# Fitting a minibinder to a Butyrivibrio nuclease domain

How do you grip a surface where methionines and tyrosines lie among lysines and aspartates? A binder has to cover the greasy groups while leaving the charged ones access to water or a partner. That is the problem posed by this site on a Phage-Barnase-EndoU-ColicinE5/D-RelE like nuclease 2 domain-containing protein from Butyrivibrio.

Target sequence, possibly one domain of the protein: MNSYTELSVEKILNEKCVSIGTIPKEIADFIESKKPKLHIDTTSQIAFWDNRIAHTEDHKNDFMSDIMYEDCFKTIPDFIRNPDVISVKKDNSSISFIKRLSQDISVVVRITNKGTYSYRTMYPLMSAQLDKYLQDGTAWEYPKNEAEN

Starting binder: MSRRQRREKRRVRRLFRRARRLFRAMRAAGEGSPAYRALSRAYQAAEAEFDRALRAYMREYPDDDSRDINIDYQ

Folding the sequences together gives this model.
């Protein structure tokens, strides 16, 4: 399975499945510090299967523009490596990697199935949704500066 | 889940879908169009109503995962 830091629909369709990388160790450690019962395998590749293209495109009109959608799509792997906010579903089945751009954009990764992590979708949050996740204690701002130990 | 909780969650979902529909209409009208300002105001009002409803729901039902309001990201 080939790995890409910049995605294209053509590559995913031609190869059926591509990797968008692994969850970095420092990010896995951060998540586990917030969710001690969750174990993240940092050797697991995150598979982007071709059938997720249509699911992603279902959200295209929720972006402010097609250009913004395409720019975010190409950089999905960077959401995993450089999130602004991280959110975990209460049942630990998925992680959302969120960037605070002109909209709050979430990339969702499924982590519950043995031996596989997979990309699920990408969509803009409504502005109120992220604040609620932070208040609910199921999302946390990721420290990017001096907290990179 | 109780009948009351189910009814309240369905209302929050309807408010979410209404706000999303208005956002899409605003985007389709385009920033230079005559309808844009009115749709932007309608979207902002709908988002504020959704925000209030979601906040009240989470306060009443703190154990429920509010992420399933938007079921299209599973």
């Amino acid at each position: 399975m080939n790995s890409y830091t910049e995605l294209s629909v053509e590559k995913i369709l031609n190869e059926k499945c591509v990797s968008i990388g692994t969850i970095p160790k420092e990010i896995a450690d951060f998540i586990e510090s917030k969710k001690p019962k969750l174990h993240i395998d940092t050797t697991s590749q995150i598979a982007f299967w071709d059938n997720r293209i249509a699911h992603t495109e279902d959200h295209k009109n929720d972006f402010m523009s097609d250009i913004m959608y395409e720019d975010c799509f190409k950089t999905i792997p960077d959401f995993i490596r450089n999130p602004d906010v991280i959110s975990v579903k209460k049942d630990n089945s998925s992680i959302s990697f969120i960037k605070r751009l002109s909209q709050d954009i979430s990339v969702v990764v499924r982590i519950t199935n043995k031996g596989t992590y997979s990309y699920r979708t990408m969509y803009p949050l409504m502005s109120a949704q992220l604040d609620k996740y932070l208040q609910d204690g199921t999302a946390w701002e990721y420290p990017k500066n001096e907290a990179e130990n | 889940m109780s009948r009351r909780q189910r009814r309240e969650k369905r209302r929050v979902r309807r408010l979410f879908r209404r706000a999303r529909r208005l956002f899409r209409a605003m985007r389709a009208a385009g920033e230079g169009s005559p309808a844009y300002r009115a749709l932007s105001r309608a979207y902002q009002a709908a988002e504020a109503e959704f925000d209030r409803a979601l906040r009240a729901y989470m306060r009443e039902y703190p154990d429920d995962d509010s992420r399933d309001i938007n079921i299209d990201y599973q």

The 74-residue binder meets the target with two helices and a trailing loop. All structures here are computed, and the binding verdicts come from those models rather than from measurements. Each round alters the running best, and only improvements carry forward.

## 1. F23L

The F23L mutant is predicted to be strongly affinity-reducing. In the binder's first helix, Phe23 lies against target Asp62, Phe63 and Met64, while leucine reaches only Met64. The broad ring probably spans a patch that the smaller side chain cannot cover.

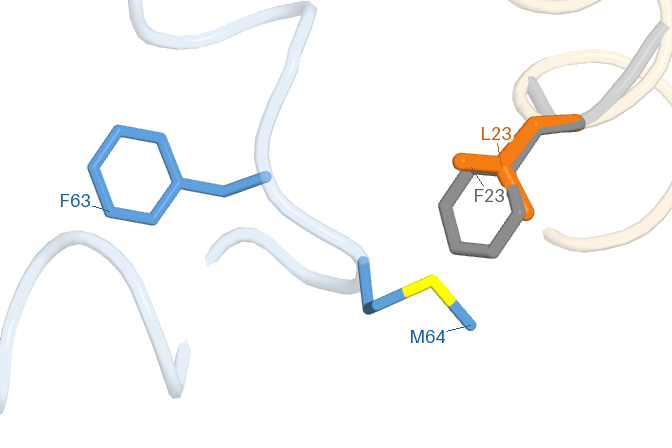
F23L near target Phe63 and Met64, with the old binder laid onto the new pose, the old side chain gray, the new one orange and target residues blue. Dashes in these pictures mark polar contacts in a single prediction; the description keeps to bonds found in a majority of the models.

## 2. A19I

A19I gives a worse predicted binder. Both side chains touch target Met126 from the first helix, but contacts rearrange elsewhere, and binder Asp51 loses its salt bridge to target Lys132. The extra bulk may disturb how the helices sit.

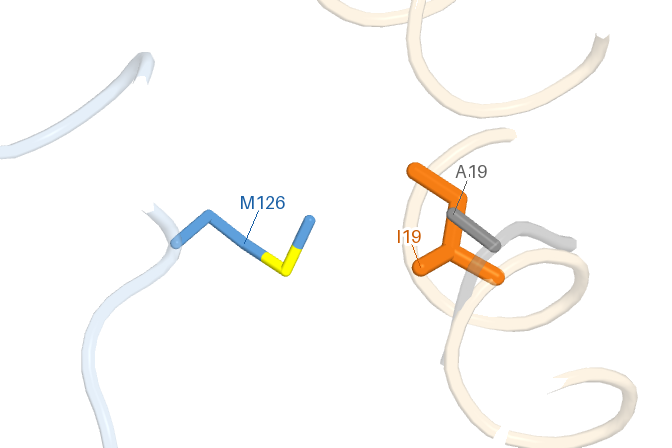
A19I beside target Met126.

## 3. R20M/R67F/N70P/D72P

For R20M/R67F/N70P/D72P, predicted binding is far lower, and no reliable pose emerges. In the binder's loop, Arg67 hydrogen-bonds to target Ser87, Thr138 and the Val88 backbone, which a phenylalanine side chain cannot do. The prolines may also constrain the loop, but no single change can be blamed.

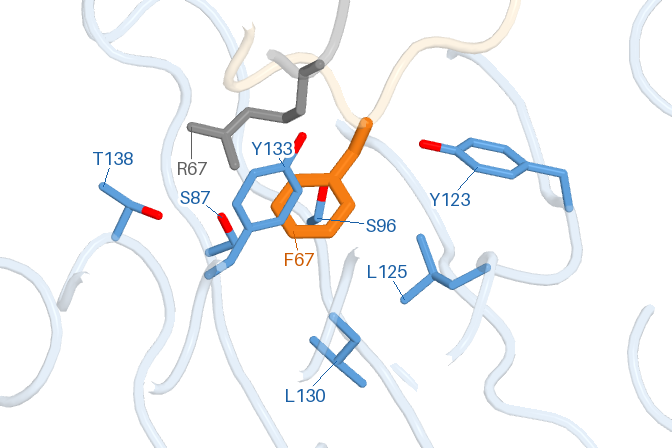
R67F among target residues including Ser87, Tyr133 and Thr138.

## 4. S66D

Between the running best and the S66D variant, the better predicted binder is the variant. Loop residue Ser66 only grazes target Tyr133, whereas aspartate rests against it. Binder Asn70 and Ile71 also settle onto target Tyr123 and Thr121, suggesting a better-seated loop. S66D carries forward.

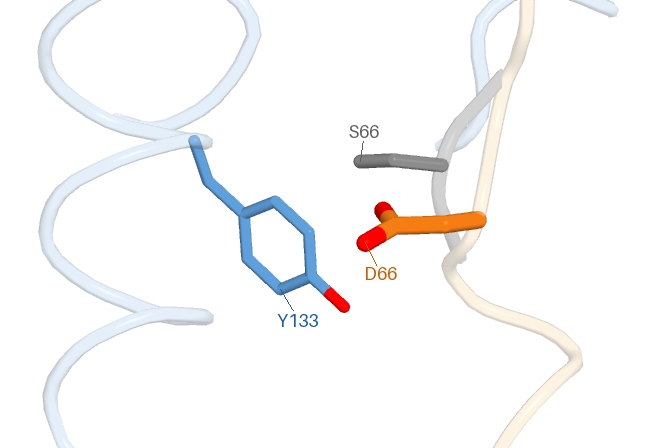
S66D beside target Tyr133.

## 5. D64H

Modelled binding under D64H is impaired. This loop position keeps its backbone hydrogen bond to target Lys90, so the local contacts do not explain the drop. Farther along, binder Ile71 loses touch with target Thr121.

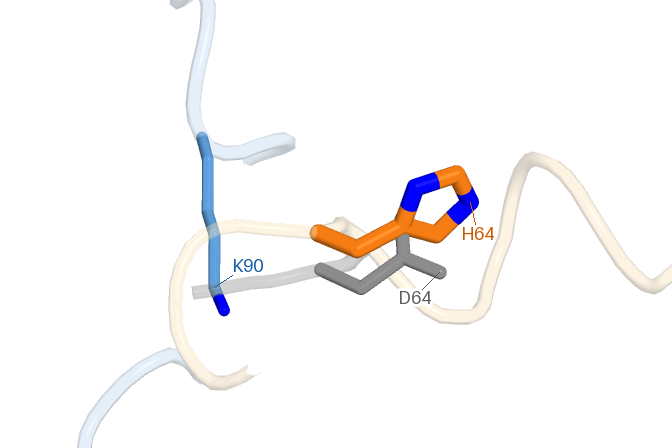
D64H beside target Lys90.

## 6. R55Y/P62E

With R55Y/P62E, predicted affinity falls sharply. Position 55, in the binder's second helix, hardly meets the target either way. In the loop, Glu62 loses the backbone hydrogen bond that Pro62 makes to target Lys90, and binder Asp64 trades its own for a salt bridge. Proline's rigidity may help align this stretch, though its effect is not isolated.

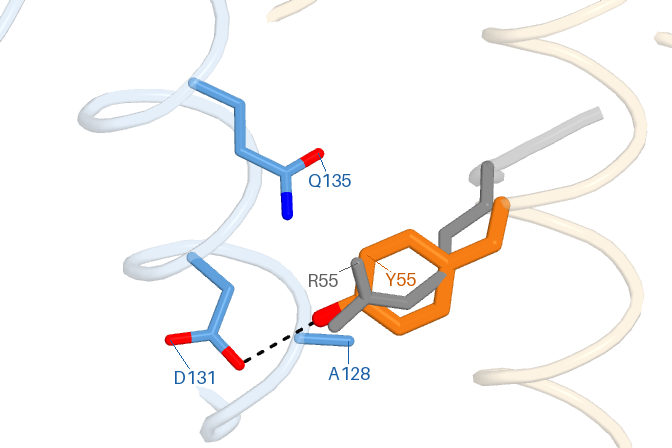
R55Y near target Ala128, Asp131 and Gln135.

## 7. L54E

The L54E mutant is computed to be strongly affinity-reducing. Leu54, in the binder's second helix, only brushes target Gln129, and the variant has no dependable pose to inspect. A carboxylate may be costly in a spot partly sheltered from water.

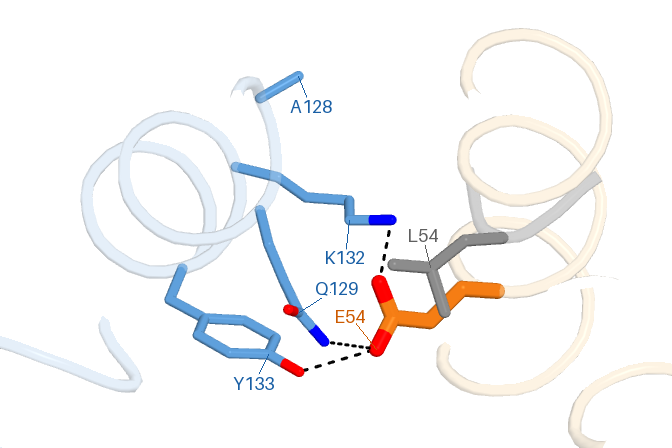
L54E near target Ala128, Gln129, Lys132 and Tyr133.

## 8. R20M/R67K

R20M/R67K gives a better predicted binder. In the first helix, Met20 stays against target Asp62 and Met126 while giving up arginine's salt bridge and hydrogen bond. In the loop, Lys67 lies along target Lys89, Tyr133 and Thr138, still hydrogen-bonding to Thr138 but no longer to Ser87. Binder Asp66 gains a salt bridge to target Lys132, which may contribute. The credit cannot be divided, and both changes are kept.

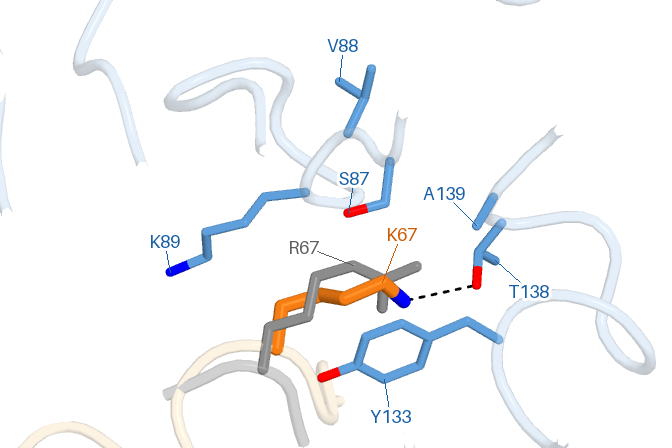
R67K among target residues including Ser87, Lys89, Tyr133 and Thr138.

## 9. R59D

For R59D, predicted binding is about steady. Neither residue makes a lasting target contact from this spot in the second helix, which probably explains why reversing the charge matters so little. The running best keeps Arg59.

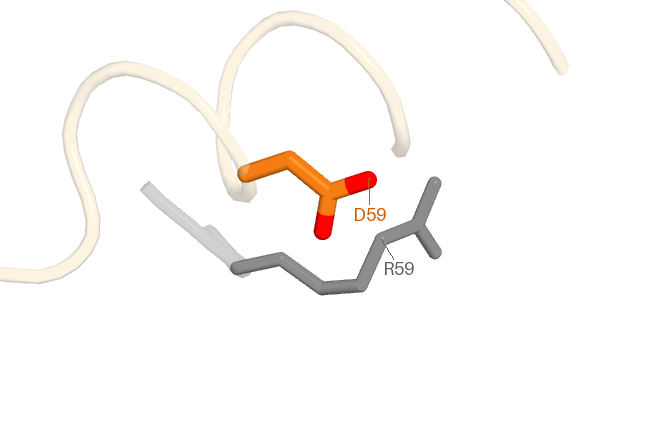
R59D, with no target residue close enough to draw.

## 10. Q5R

Between the running best and the Q5R variant, neither is predicted to bind clearly better. This position, early in the first helix, has no consistent target partner before or after. The binder keeps Gln5.

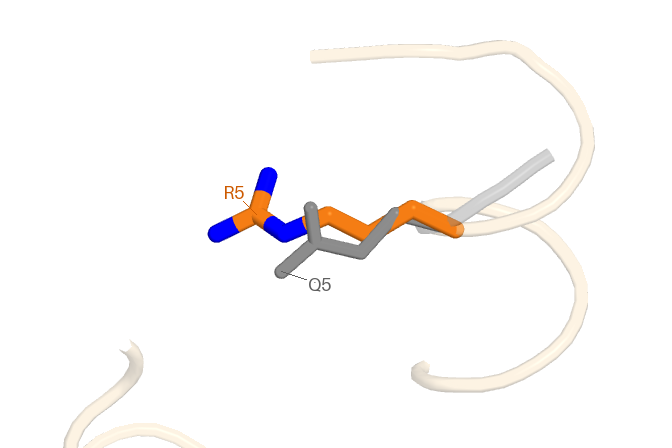
Q5R, with the old binder laid onto the new pose and no target residue near enough to show.

## 11. M20V/D66N/K67E/I71E

Modelled binding under M20V/D66N/K67E/I71E is severely impaired, and the pose shifts. On the binder, the shorter Val20 misses target Met126, Asn66 loses the salt bridge to target Lys132, and Glu67 leaves target Lys89 and Thr138. Binder Glu71 still touches target Tyr123. Any of these changes could contribute.

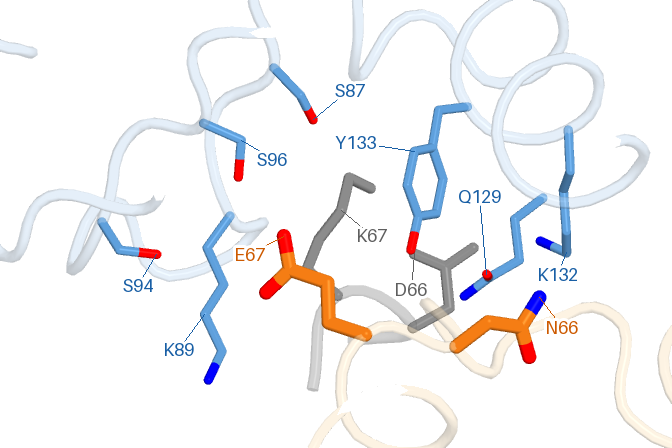
K67E and D66N near target residues including Lys89, Gln129, Lys132 and Tyr133.

## 12. R27T/N70H

With R27T/N70H, predicted affinity slips. In the binder's first helix, Thr27 keeps arginine's contact with target Met64. In the loop, His70 retains target Tyr123 and Gln129, but a hydrogen bond to the target's Pro124 backbone gives way to one from its own backbone to target His59. Several helix contacts also disappear, leaving the cause unclear.

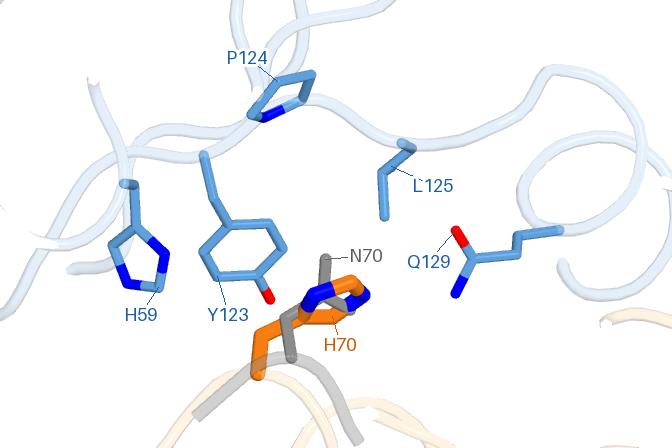
N70H among target His59, Tyr123, Pro124, Leu125 and Gln129.

## 13. M58W

The M58W mutant is predicted to be strongly affinity-reducing. From the second helix, tryptophan keeps methionine's contact with target Lys132 and adds Tyr133. However, binder Leu54 and Arg55 both come off Lys132. The large, rigid ring seems to gain its contact at its neighbours' expense.

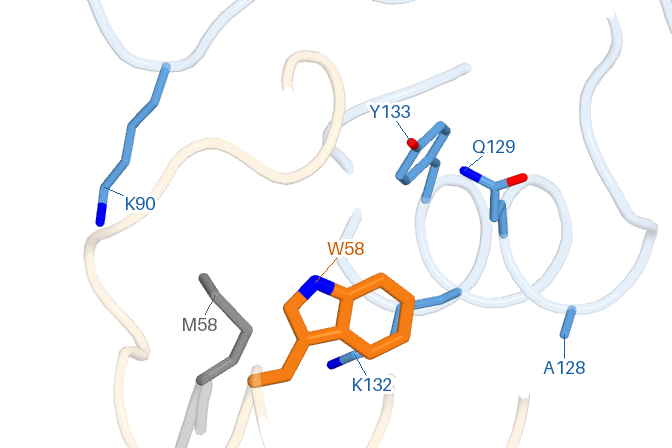
M58W near target residues including Lys132 and Tyr133.

## 14. R27Q/D51E/L54F/Y73V

R27Q/D51E/L54F/Y73V gives a better predicted binder. Where binder Leu54 touches target Lys132, phenylalanine covers Gln129 too, plausibly laying its ring along their methylene groups. Binder Gln27 and Glu51 keep the existing contacts with target Met64 and Ala128, while loop residue 73 loses a faint brush with target Arg120. Phe54 is a tempting explanation, but it is not tested alone. All four changes carry forward.

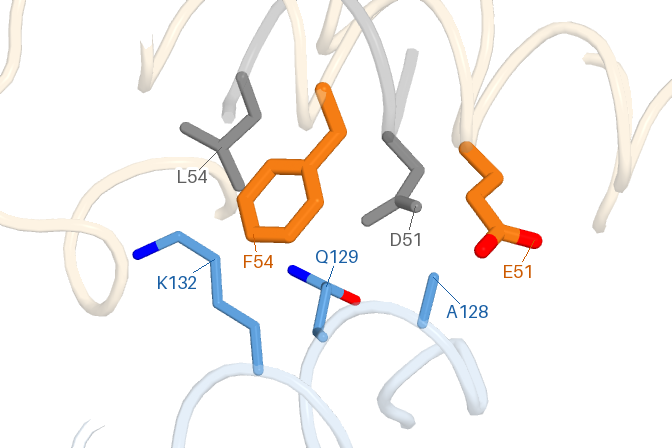
L54F and D51E beside target Ala128, Gln129 and Lys132.

## 15. A19E/E47F

For A19E/E47F, predicted binding is far lower, with no trustworthy pose. Binder Ala19 and Glu47 ordinarily meet target Met126 from separate helices, and Glu47 hydrogen-bonds to target Ser127. Putting a charge beside the methionine, removing that bond, or both could be responsible.

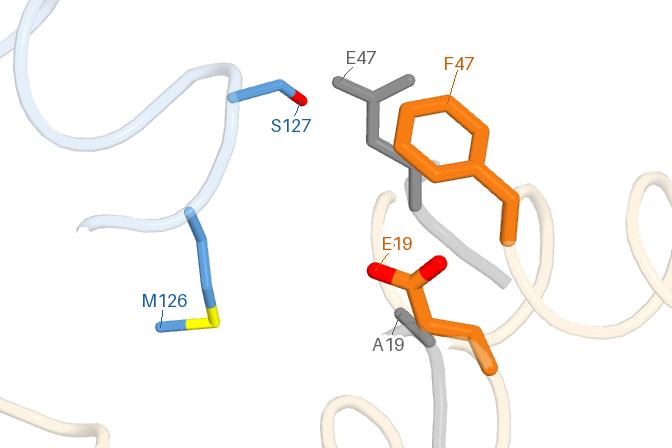
E47F and A19E beside target Met126 and Ser127.

## 16. A19L/I69R

Between the running best and the A19L/I69R variant, the running best is predicted to bind far better. Loop residue 69, previously just skimming target Gln129, now forms a salt bridge with target Asp62. But the pose moves, and binder Leu19 and Met20 both lose target Met126. Crowding at position 19 would fit round 2, though the arginine could also pull the binder aside.

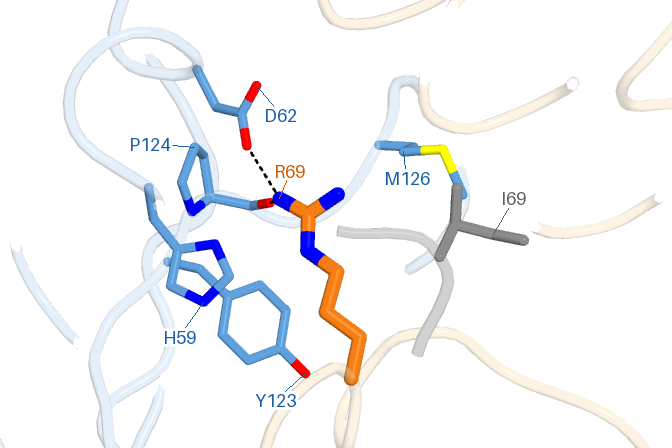
I69R near target residues including Asp62, Tyr123 and Pro124, with the old binder laid onto the new pose.

## 17. M20K

Modelled binding under M20K is roughly preserved. Lysine keeps methionine's contacts with target Asp62 and Met126, adds Pro124 and hydrogen-bonds to the Leu125 backbone. Its long carbon stem apparently stands in for methionine, with no clear gain from the extra contacts. The running best keeps Met20.

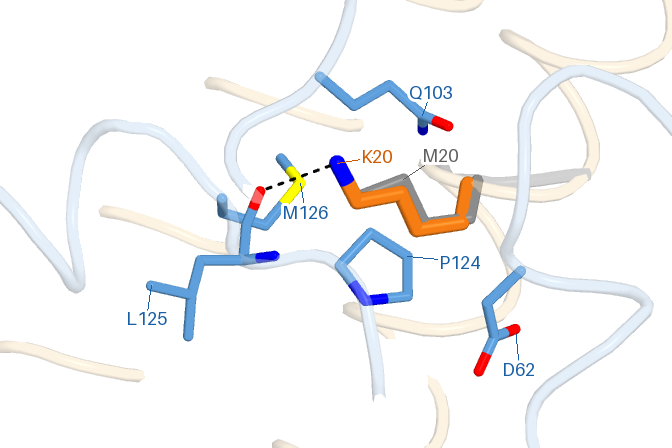
M20K among target Asp62, Gln103, Pro124, Leu125 and Met126.

## 18. F50Y/D65Y/K67V/I71E

With F50Y/D65Y/K67V/I71E, predicted affinity drops steeply. In the binder's second helix, Tyr50 holds target Met126 but loses Gln129. In the loop, Val67 gives up lysine's extensive contacts, and binder Pro62 and Asp64 lose their backbone bonds to target Lys90. New hydrogen bonds from binder Tyr65 and Glu71 apparently fail to compensate, though the individual effects cannot be separated.

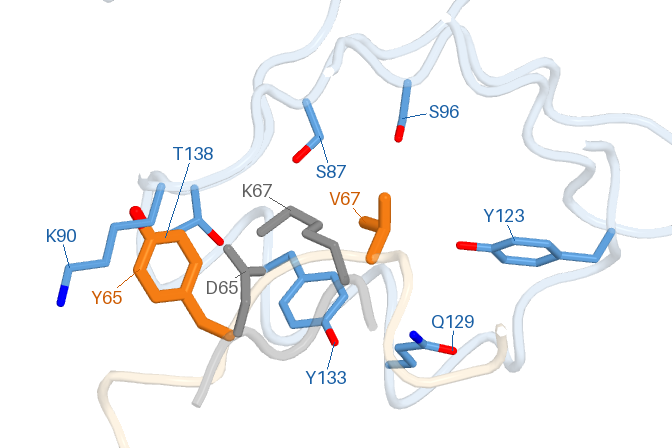
K67V and D65Y near target residues including Lys90, Tyr133 and Thr138.

## 19. I69M

The I69M mutant is computed to be affinity-reducing. Both side chains only graze target Gln129, so the effect may be indirect. Elsewhere in the loop, binder Asp66 loses its bonds to target Lys132 and Tyr133, hinting that branched isoleucine helps hold the loop's shape.

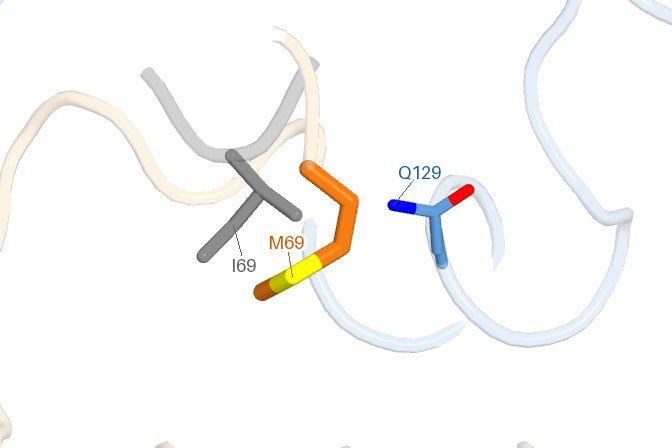
I69M beside target Gln129.

## What this target wants

The best design overall comes from round 14. It carries R20M/R27Q/D51E/L54F/S66D/R67K/Y73V, has a confidently modelled interface and is predicted to bind far better than the start.

Final binder: MSRRQRREKRRVRRLFRRAMRLFRAMQAAGEGSPAYRALSRAYQAAEAEFERAFRAYMREYPDDDDKDINIDVQ

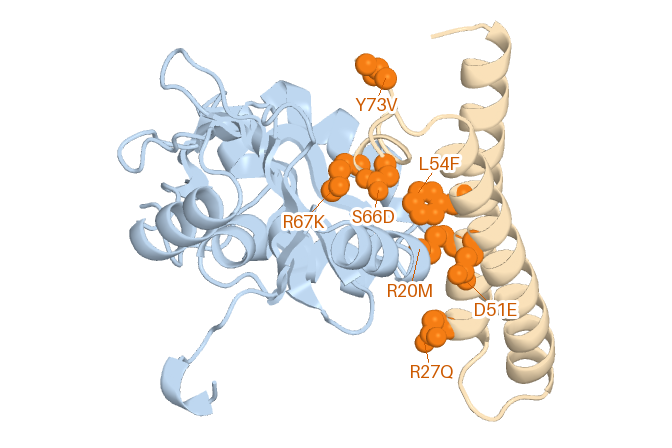
The whole final complex, with the target pale blue, the binder pale orange and side chains that differ from the start as orange spheres.

The predictions favor a close, mostly nonpolar collar around target Met126, formed by binder Phe16, Phe50, a small Ala19 and a long methionine or lysine at 20. Binder Glu47 adds a hydrogen bond to target Ser127. Nearby, aromatic Phe23 on the binder covers target Met64, and binder Arg24 pairs with target Asp66. Along target Lys132, the favored design places phenylalanine at binder position 54 and flexible methionine at 58.

In the binder's loop, the models favor more polar chemistry. Pro62 and Asp64 offer backbone bonds to target Lys90, binder Asp66 meets target Lys132 and Tyr133, and the long Lys67 reaches target Thr138. Binder Asn70 and Ile71 rest on target Tyr123, and Ile69 is worth keeping despite its slight contact.

The predictions argue against more bulk at binder positions 19 and 58, leucine at 23 and a negative charge at 54. They are also unfavorable for every combination that removes the positive side chain at 67. Changing the charge at positions 5 and 59, away from the interface, brings no expected gain.